The target is a cupin type-2 domain-containing protein from the Terrabacteria group.

Target sequence: MILNSEAIKPFDFDGLSIRDFTATLNTSSSLAHIRVLPHTSHRRAWSKESDKYYYVISGQLQFVLDAVEYTLKAGDVCIVSQGHKFSYANTTETPVDLLLIHTPKFNIDAEIFDE

Starting nanobody (VHH) binder, numbered sequentially along the chain: EVQLLESGGGLVQAGDSLRLSCAASGRPISRYNVGWFRQAPGKEREFVAAISWSGRGTYYADSVKGRFTISRDNAKNTVYLQMNSLKPEDTAIYYCAAVRMYEIGDYDDEDDYDYWGQGTQVTVSS

The two are predicted to dock like this:
């Protein structure tokens, strides 16, 4: 199966632009592209069910994993194991592009967000 | 399935205020982006206001900006539309609509919303 990115309408998630390639598929894992605009952040969260693989396609991202800060650049990966708390922010003036994989497949009901 | 029930409509005079409520049941509203749309007799349904699932994003049609305020109270499982300085042209059936937190493309596009209430009538007399 081939998916054309231009055929997938992105979703907004509090300023994150997300293209979920597997949203309508019965796959064992999920694959999405995320664009993080300048000065946009993802609040602290964790998954009850899934490991998350964040690959930085382009740009520089401040990533907090288990209360430890990291600066990720293109080519870097952050693996957020099930139950581990994370957040991130684009503190730069250019967009950041990420690839995100969930395994097992993303389940919105298993996502817990900080207040 | 989330179910939505609007309330708070009625007959008011120009310049008055009303607060509409969109009460959710079946699922927590905290997991949904919520919009208000309205339809006047003989006209197409139009966007009024929307609030993101987290409450950090709020969006307004130009015709209501500065007069209407959308808010959410997740503890009450409810989204509100505060309508101030009402005008006769605000007369319409007002609909609450919702879509899951990872499924909104354009907040002002009614086709992006999956779950709809039955509507509440607002009538503004001159």
């Amino acid at each position: 199966m081939i998916l054309n990115s231009e055929a997938i309408k992105p979703f907004d998630f509090d300023g994150l632009s997300i293209r979920d390639f597997t949203a309508t598929l019965n796959t064992s894992s999920s694959l999405a592209h995320i664009r993080v605009l300048p000065h946009t952040s993802h609040r602290r969260a964790w998954s009850k069910e899934s490991d998350k693989y964040y690959y930085v396609i382009s740009g520089q991202l401040q990533f907090v994993l288990d209360a430890v800060e990291y600066t990720l650049k293109a080519g870097d990966v952050c693996i957020v194991s099930q139950g581990h708390k994370f957040s991130y922010a684009n503190t730069t003036e250019t967009p950041v592009d990420l690839l995100l994989i969930h395994t097992p497949k993303f389940n919105i009901d298993a996502e817990i967000f900080d207040e | 399935e989330v179910q939505l029930l609007e309330s708070g409509g009625g007959l008011v005079q120009a310049g008055d205020s009303l607060r509409l409520s969109c009460a959710a049941s079946g699922r927590p509203i905290s997991r949904y982006n919520v919009g208000w749309f309205r339809q006047a007799p003989g006209k197409e349904r139009e966007f009024v206001a929307a609030i993101s699932w987290s409450g950090r994003g709020t969006y307004y049609a130009d015709s209501v900006k500065g007069r209407f305020t959308i808010s959410r109270d997740n503890a009450k499982n409810t989204v509100y539309l505060q309508m101030n300085s009402l005008k006769p042209e605000d007369t319409a059936i007002y609909y609450c609509a919702a879509v899951r937190m990872y499924e909104i493309g354009d907040y002002d596009d009614e086709d992006d919303y999956d779950y709809w209430g039955q509507g509440t009538q607002v009538t503004v007399s001159s």

All structures and binding outcomes described here are computed predictions, not measurements.

The first variant changes binder Arg27 to Tyr in CDR1 and scores about level with the starting design. Arginine forms a salt bridge with target Asp109, whereas tyrosine finds no lasting contact, so the bridge appears dispensable. The starting design remains the running best.

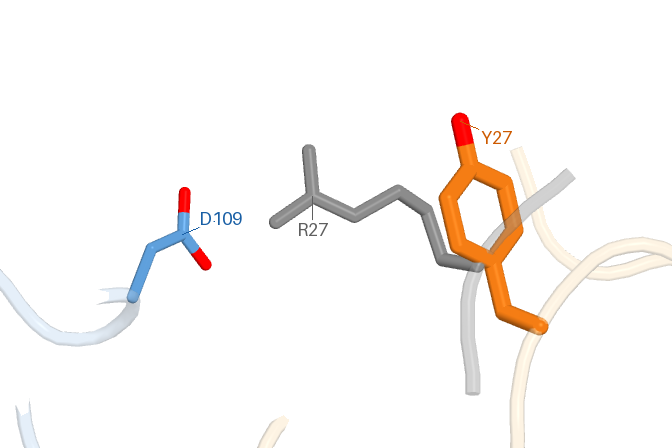
Binder Arg27 to Tyr near target Asp109, with the old side chain in gray, the new one in orange and the target in blue. Each close-up shows one of several predicted models, with close polar atoms joined by dashes; some don't hold up in repeat predictions, and the text doesn't count them.

Editing binder Ser54 to Glu in CDR2 together with Asp112 to Ser in CDR3 is predicted to weaken binding greatly. Ser54 hydrogen-bonds to target Asp14 and Asp112 forms a salt bridge with target Lys9, but the variant has no reliable bound position and is dropped. Placing a carboxylate beside Asp14 and removing one from Lys9 could each be harmful, and the effects cannot be separated.

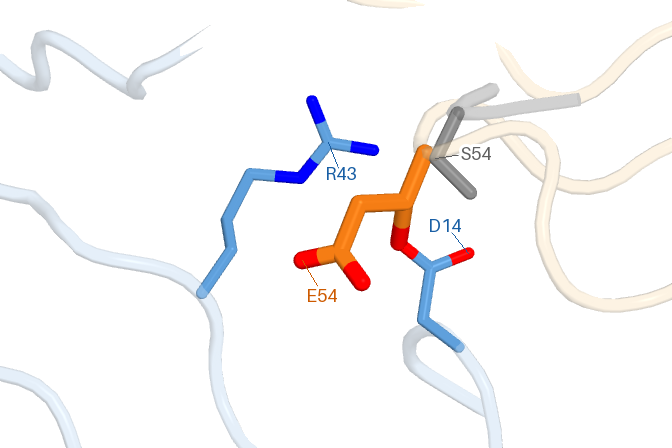
Binder Ser54 to Glu, with target Asp14 and Arg43.

A variant with two binder CDR3 edits, Gly105 to Ser and Tyr107 to Trp, scores above the running best. Glycine only grazes target Lys9, Pro10 and Phe11, while serine rests against Lys9 and hydrogen-bonds to the Pro10 backbone. Tryptophan keeps tyrosine's hydrogen bond to target Asp12, though here without the packing. The new serine contacts may help, but neither edit is tested alone. Both are carried forward.

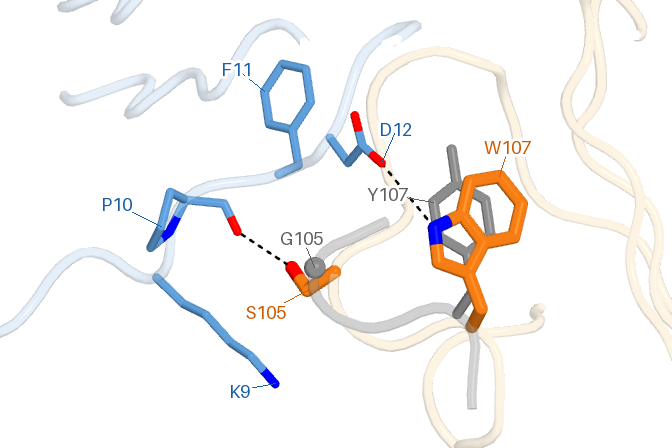
Binder Gly105 to Ser and Tyr107 to Trp, with target Lys9, Pro10, Phe11 and Asp12.

With Ile104 changed to Leu in CDR3, the nanobody is less likely to bind, by the model. Isoleucine lies against Asp12 in a target strand, and their backbones share a hydrogen bond. The leucine variant cannot be placed with confidence and is set aside. Isoleucine's β-branched side chain may favor the extended backbone that such pairing needs.

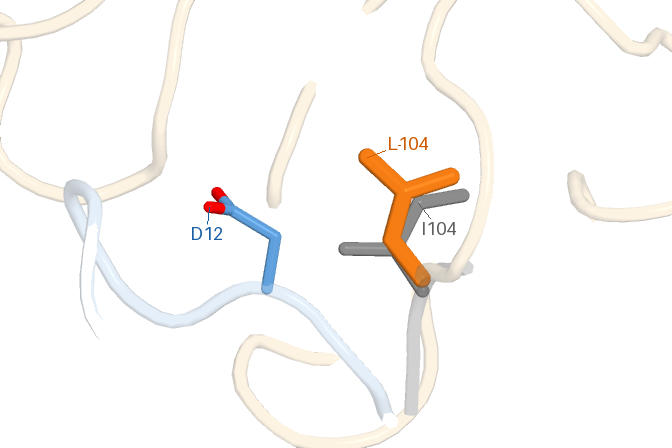
Binder Ile104 to Leu beside target Asp12.

The edit of binder Arg56 to Asn in CDR2 leaves predicted binding essentially unchanged. Arginine sits close to another positive charge, target Arg43, while asparagine makes only glancing contact with Arg43 and Asp14. Relieving the apparent repulsion brings no net benefit, and Arg56 stays.

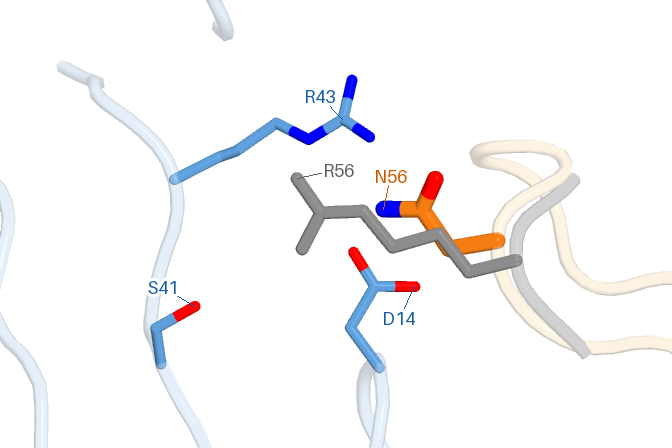
Binder Arg56 to Asn, with target Asp14, Ser41 and Arg43.

Also in CDR2, changing binder Trp53 to His is predicted to strengthen binding. Tryptophan lies against target Phe13, Asp14, Arg43 and Phe113 and hydrogen-bonds to Asp14. Histidine retains the Phe13 packing and the Asp14 bond and adds a hydrogen bond to Arg43, while binder Arg56 gains one to target Ser41. A smaller ring that can both donate and accept hydrogen bonds plausibly suits this patch of mixed charge. His53 joins the running best.

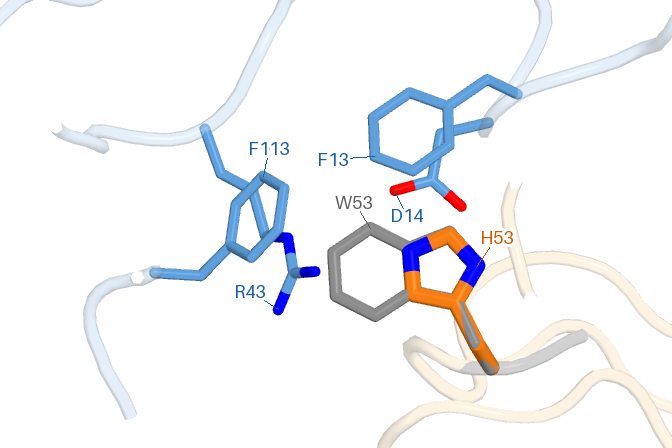
Binder Trp53 to His among target Phe13, Asp14, Arg43 and Phe113.

Binder Ile104 to Leu, now made with His53 present, scores below the running best. Leucine preserves the backbone hydrogen bond with target Asp12 but no longer packs against it. Binder Trp107 trades its hydrogen bond to Asp12 for packing, and binder Arg56 loses its bond to target Ser41 and its proximity to Arg43. Since the two side chains are isomers, shape seems to matter here, and Ile104 is retained.

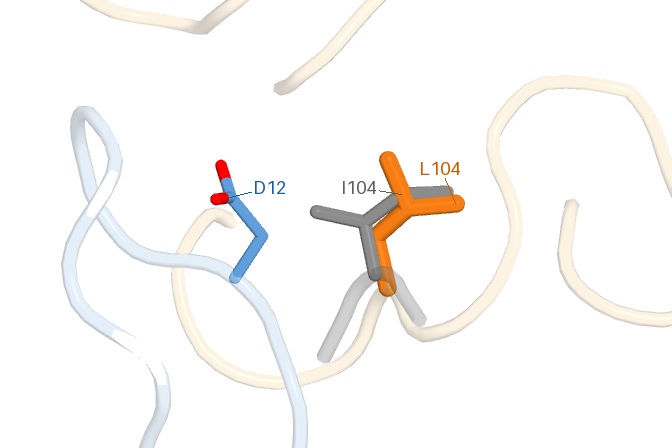
Binder Ile104 to Leu, shown with target Asp12.

Combining binder Arg31 to Lys in CDR1 with Ile104 to Tyr makes binding far less likely, by the model. In the running best, Arg31 hydrogen-bonds to the backbone of target Ile108 and Glu111, and Ile104 pairs with target Asp12. The variant has no dependable binding mode and is discarded. Lysine keeps the charge without the guanidinium group, and tyrosine is bulkier and lacks β-branching, so either edit could be responsible.

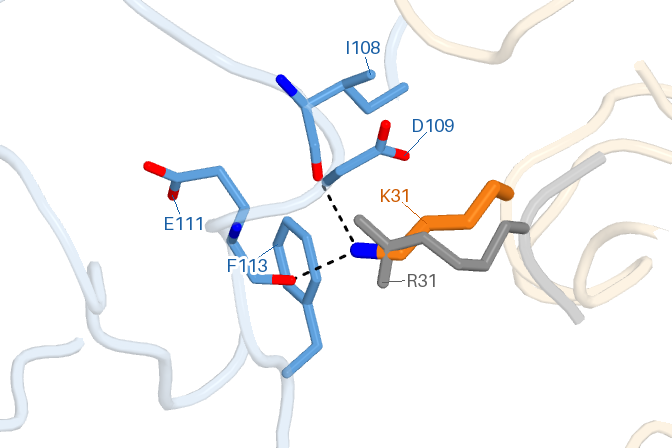
Binder Arg31 to Lys, with target Ile108, Asp109, Glu111 and Phe113.

The single edit of binder Arg31 to Leu scores far below the running best. Leucine's side chain cannot donate hydrogen bonds to the target backbone at Ile108 and Glu111, and no convincing complex emerges. Those bonds probably anchor CDR1, and the edit is not kept.

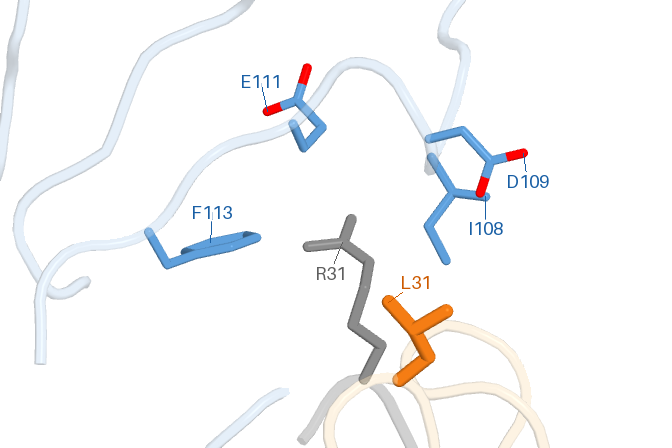
Binder Arg31 to Leu near target Ile108, Asp109, Glu111 and Phe113.

Changing binder Arg31 to Met is predicted to weaken binding sharply. Methionine is long and flexible but cannot replace arginine's bonds to the target backbone, and the nanobody's placement becomes uncertain. Reach alone appears insufficient without the polar tip, so Arg31 remains.

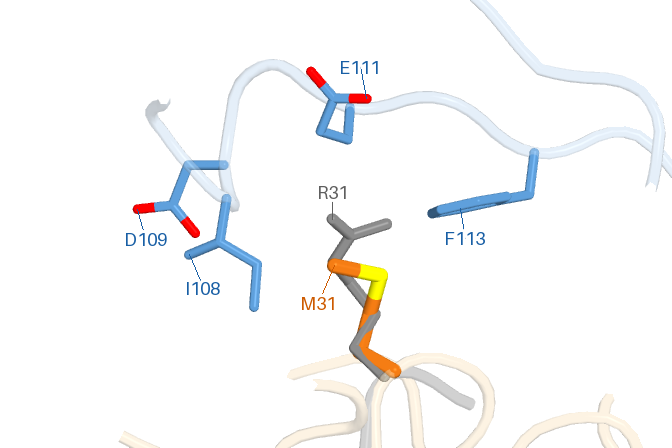
Binder Arg31 to Met alongside target Ile108, Asp109, Glu111 and Phe113.

A variant pairing binder Arg27 to Tyr with Arg56 to Lys scores about the same as the running best. Position 27 again gives up its salt bridge with target Asp109. Arg56 at this stage forms a salt bridge with target Asp14, hydrogen-bonds to Ser41 and leans on the like-charged Arg43, whereas lysine merely brushes these residues. Both arginines seem to contribute less than their contacts suggest, and neither edit is adopted.

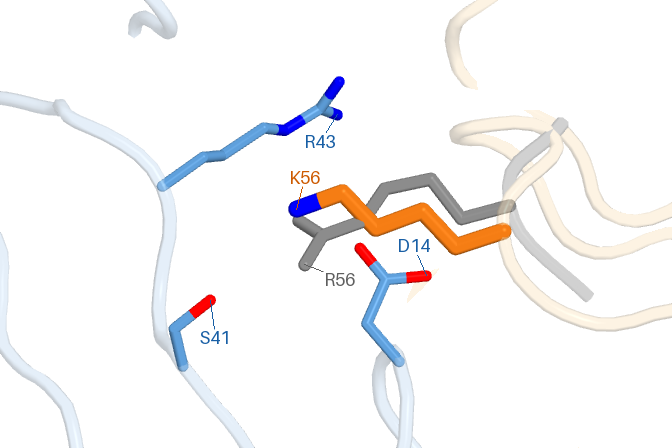
Binder Arg56 to Lys, with target Asp14, Ser41 and Arg43.

Editing binder Ser54 to Ala and Ser105 to Asn leaves the nanobody much less likely to bind, by the model. Ser54 hydrogen-bonds to target Asp14, and Ser105 fits against target Lys9 while bonding to the Pro10 backbone. The variant has no trustworthy bound structure and is dropped. The missing hydroxyl at 54, the larger amide at 105, or both may account for this.

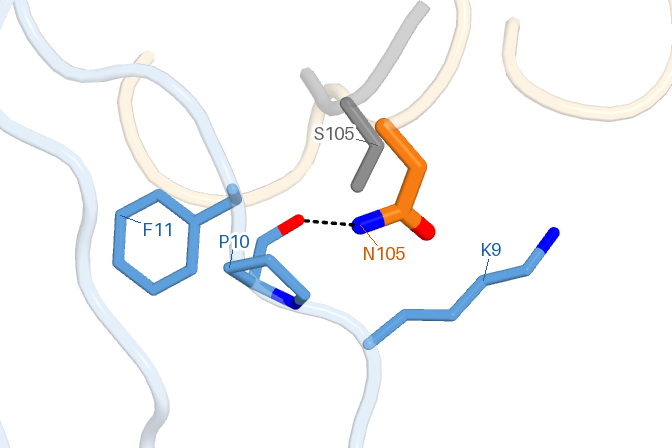
Binder Ser105 to Asn beside target Lys9, Pro10 and Phe11.

Binder Ser54 to Ile, together with Glu103 to Gly in CDR3, scores far below the running best. Isoleucine cannot reproduce serine's hydrogen bond to target Asp14. Glu103 only skims target Phe11, but glycine could loosen the loop. No reliable complex results, and neither edit is kept. Each variant that replaces Ser54 fares poorly, although a second edit always clouds the cause.

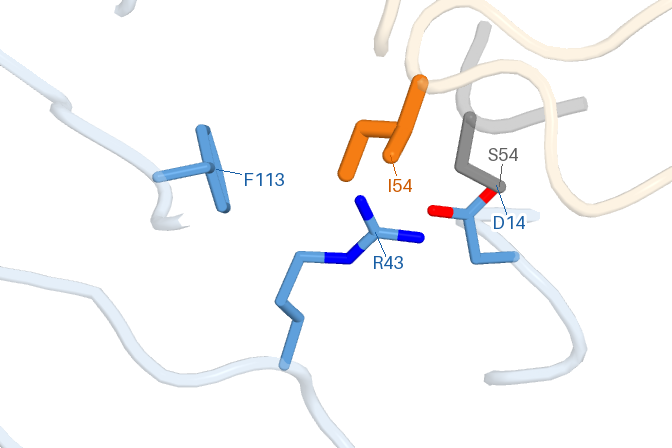
Binder Ser54 to Ile, with target Asp14, Arg43 and Phe113.

In CDR3, binder Arg100 to Tyr is predicted to weaken binding substantially. Tyrosine keeps arginine's packing against target Ile108 and adds a hydrogen bond to Asp109, while binder Arg56 loses its salt bridge with target Asp14. That bridge seemed expendable earlier, so the contacts do not explain the decline. Arg100 stays.

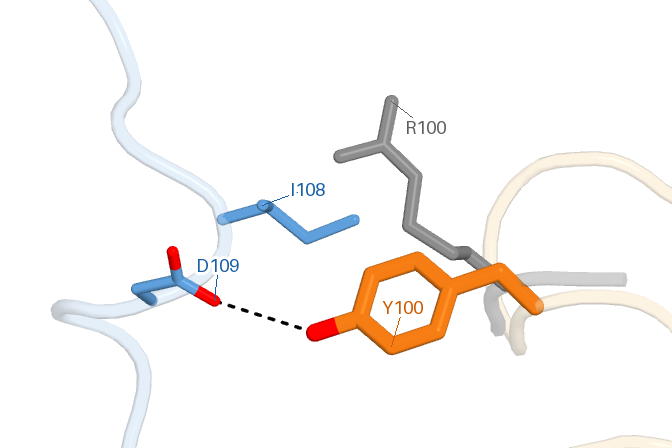
Binder Arg100 to Tyr near target Ile108 and Asp109.

The variant with binder Glu103 changed to Trp scores far above the running best. Where glutamate hardly reaches target Phe11, tryptophan packs against both Phe11 and Ala23, probably a better match for this nonpolar surface. Binder Tyr102 gains packing against target Ile18 and a hydrogen bond to Asp20, and binder Arg100 exchanges its contact with target Ile108 for a salt bridge with Asp109. The gain comes despite binder Arg56 losing its bond to target Ser41 and binder Ile104 its packing against target Asp12. Trp103 is carried forward.

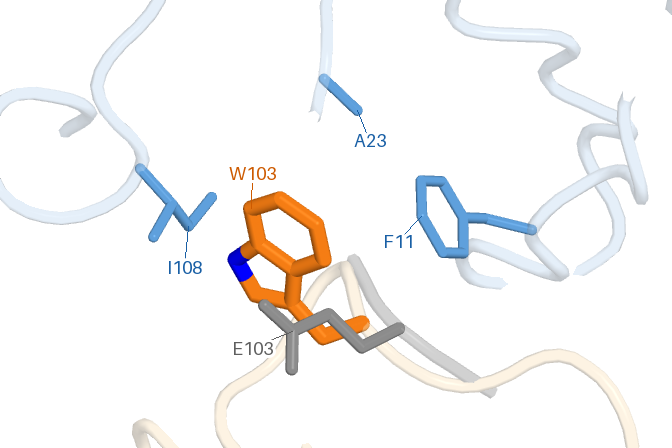
Binder Glu103 to Trp, with target Phe11, Ala23 and Ile108.

Changing binder Trp107 to Asn makes binding much less likely, by the model. Tryptophan now both rests against and hydrogen-bonds to target Asp12, whereas the asparagine variant has no well-defined bound position. The short amide may lack the reach and surface of the indole ring, and Trp107 is retained.

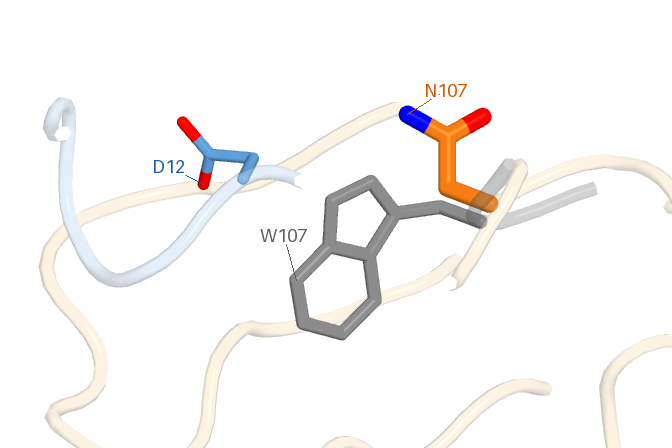
Binder Trp107 to Asn beside target Asp12.

The best design overall carries Trp53 to His, Glu103 to Trp, Gly105 to Ser and Tyr107 to Trp. It scores far above the starting design, and its interface is predicted with confidence.

Final sequence: EVQLLESGGGLVQAGDSLRLSCAASGRPISRYNVGWFRQAPGKEREFVAAISHSGRGTYYADSVKGRFTISRDNAKNTVYLQMNSLKPEDTAIYYCAAVRMYWISDWDDEDDYDYWGQGTQVTVSS

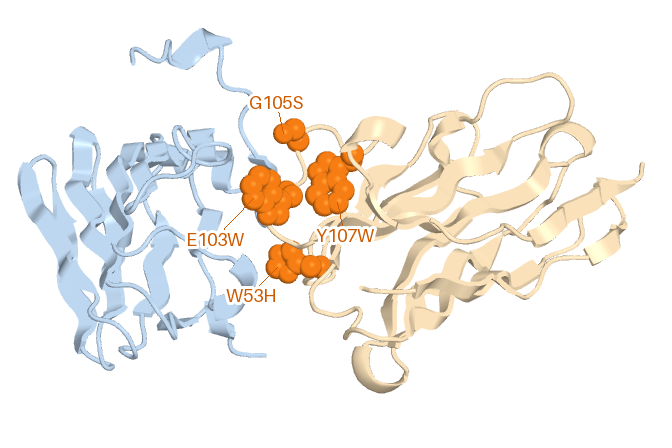
The whole final complex, with the target in pale blue, the binder in pale orange and the side chains that differ from the start as orange spheres.

The predictions favor a binder whose CDR3 follows the target from Lys9 to Phe13 and covers the adjoining hydrophobic surface. Binder Trp103 supplies a large aromatic ring for target Phe11 and Ala23. Binder Met101 and Tyr102, neither of them varied, both contact target Phe13 and Ile108. At target Asp12, the preference is for β-branched isoleucine at binder position 104, paired through its backbone, and an aromatic hydrogen-bond donor at 107. Small, polar Ser105 and acidic Asp106 on the binder meet target Lys9, and binder Arg100 complements target Asp109.

Outside CDR3, the predictions favor arginine at binder position 31 to bond with the target backbone, histidine at 53 for target Asp14 and Arg43, and probably serine at 54. Binder positions 27 and 56 tolerate the replacements tried, without gain. The edits to avoid are nonpolar side chains at 31, tyrosine at 100, leucine at 104, asparagine at 107 and, less certainly, any that remove the hydroxyl at 54.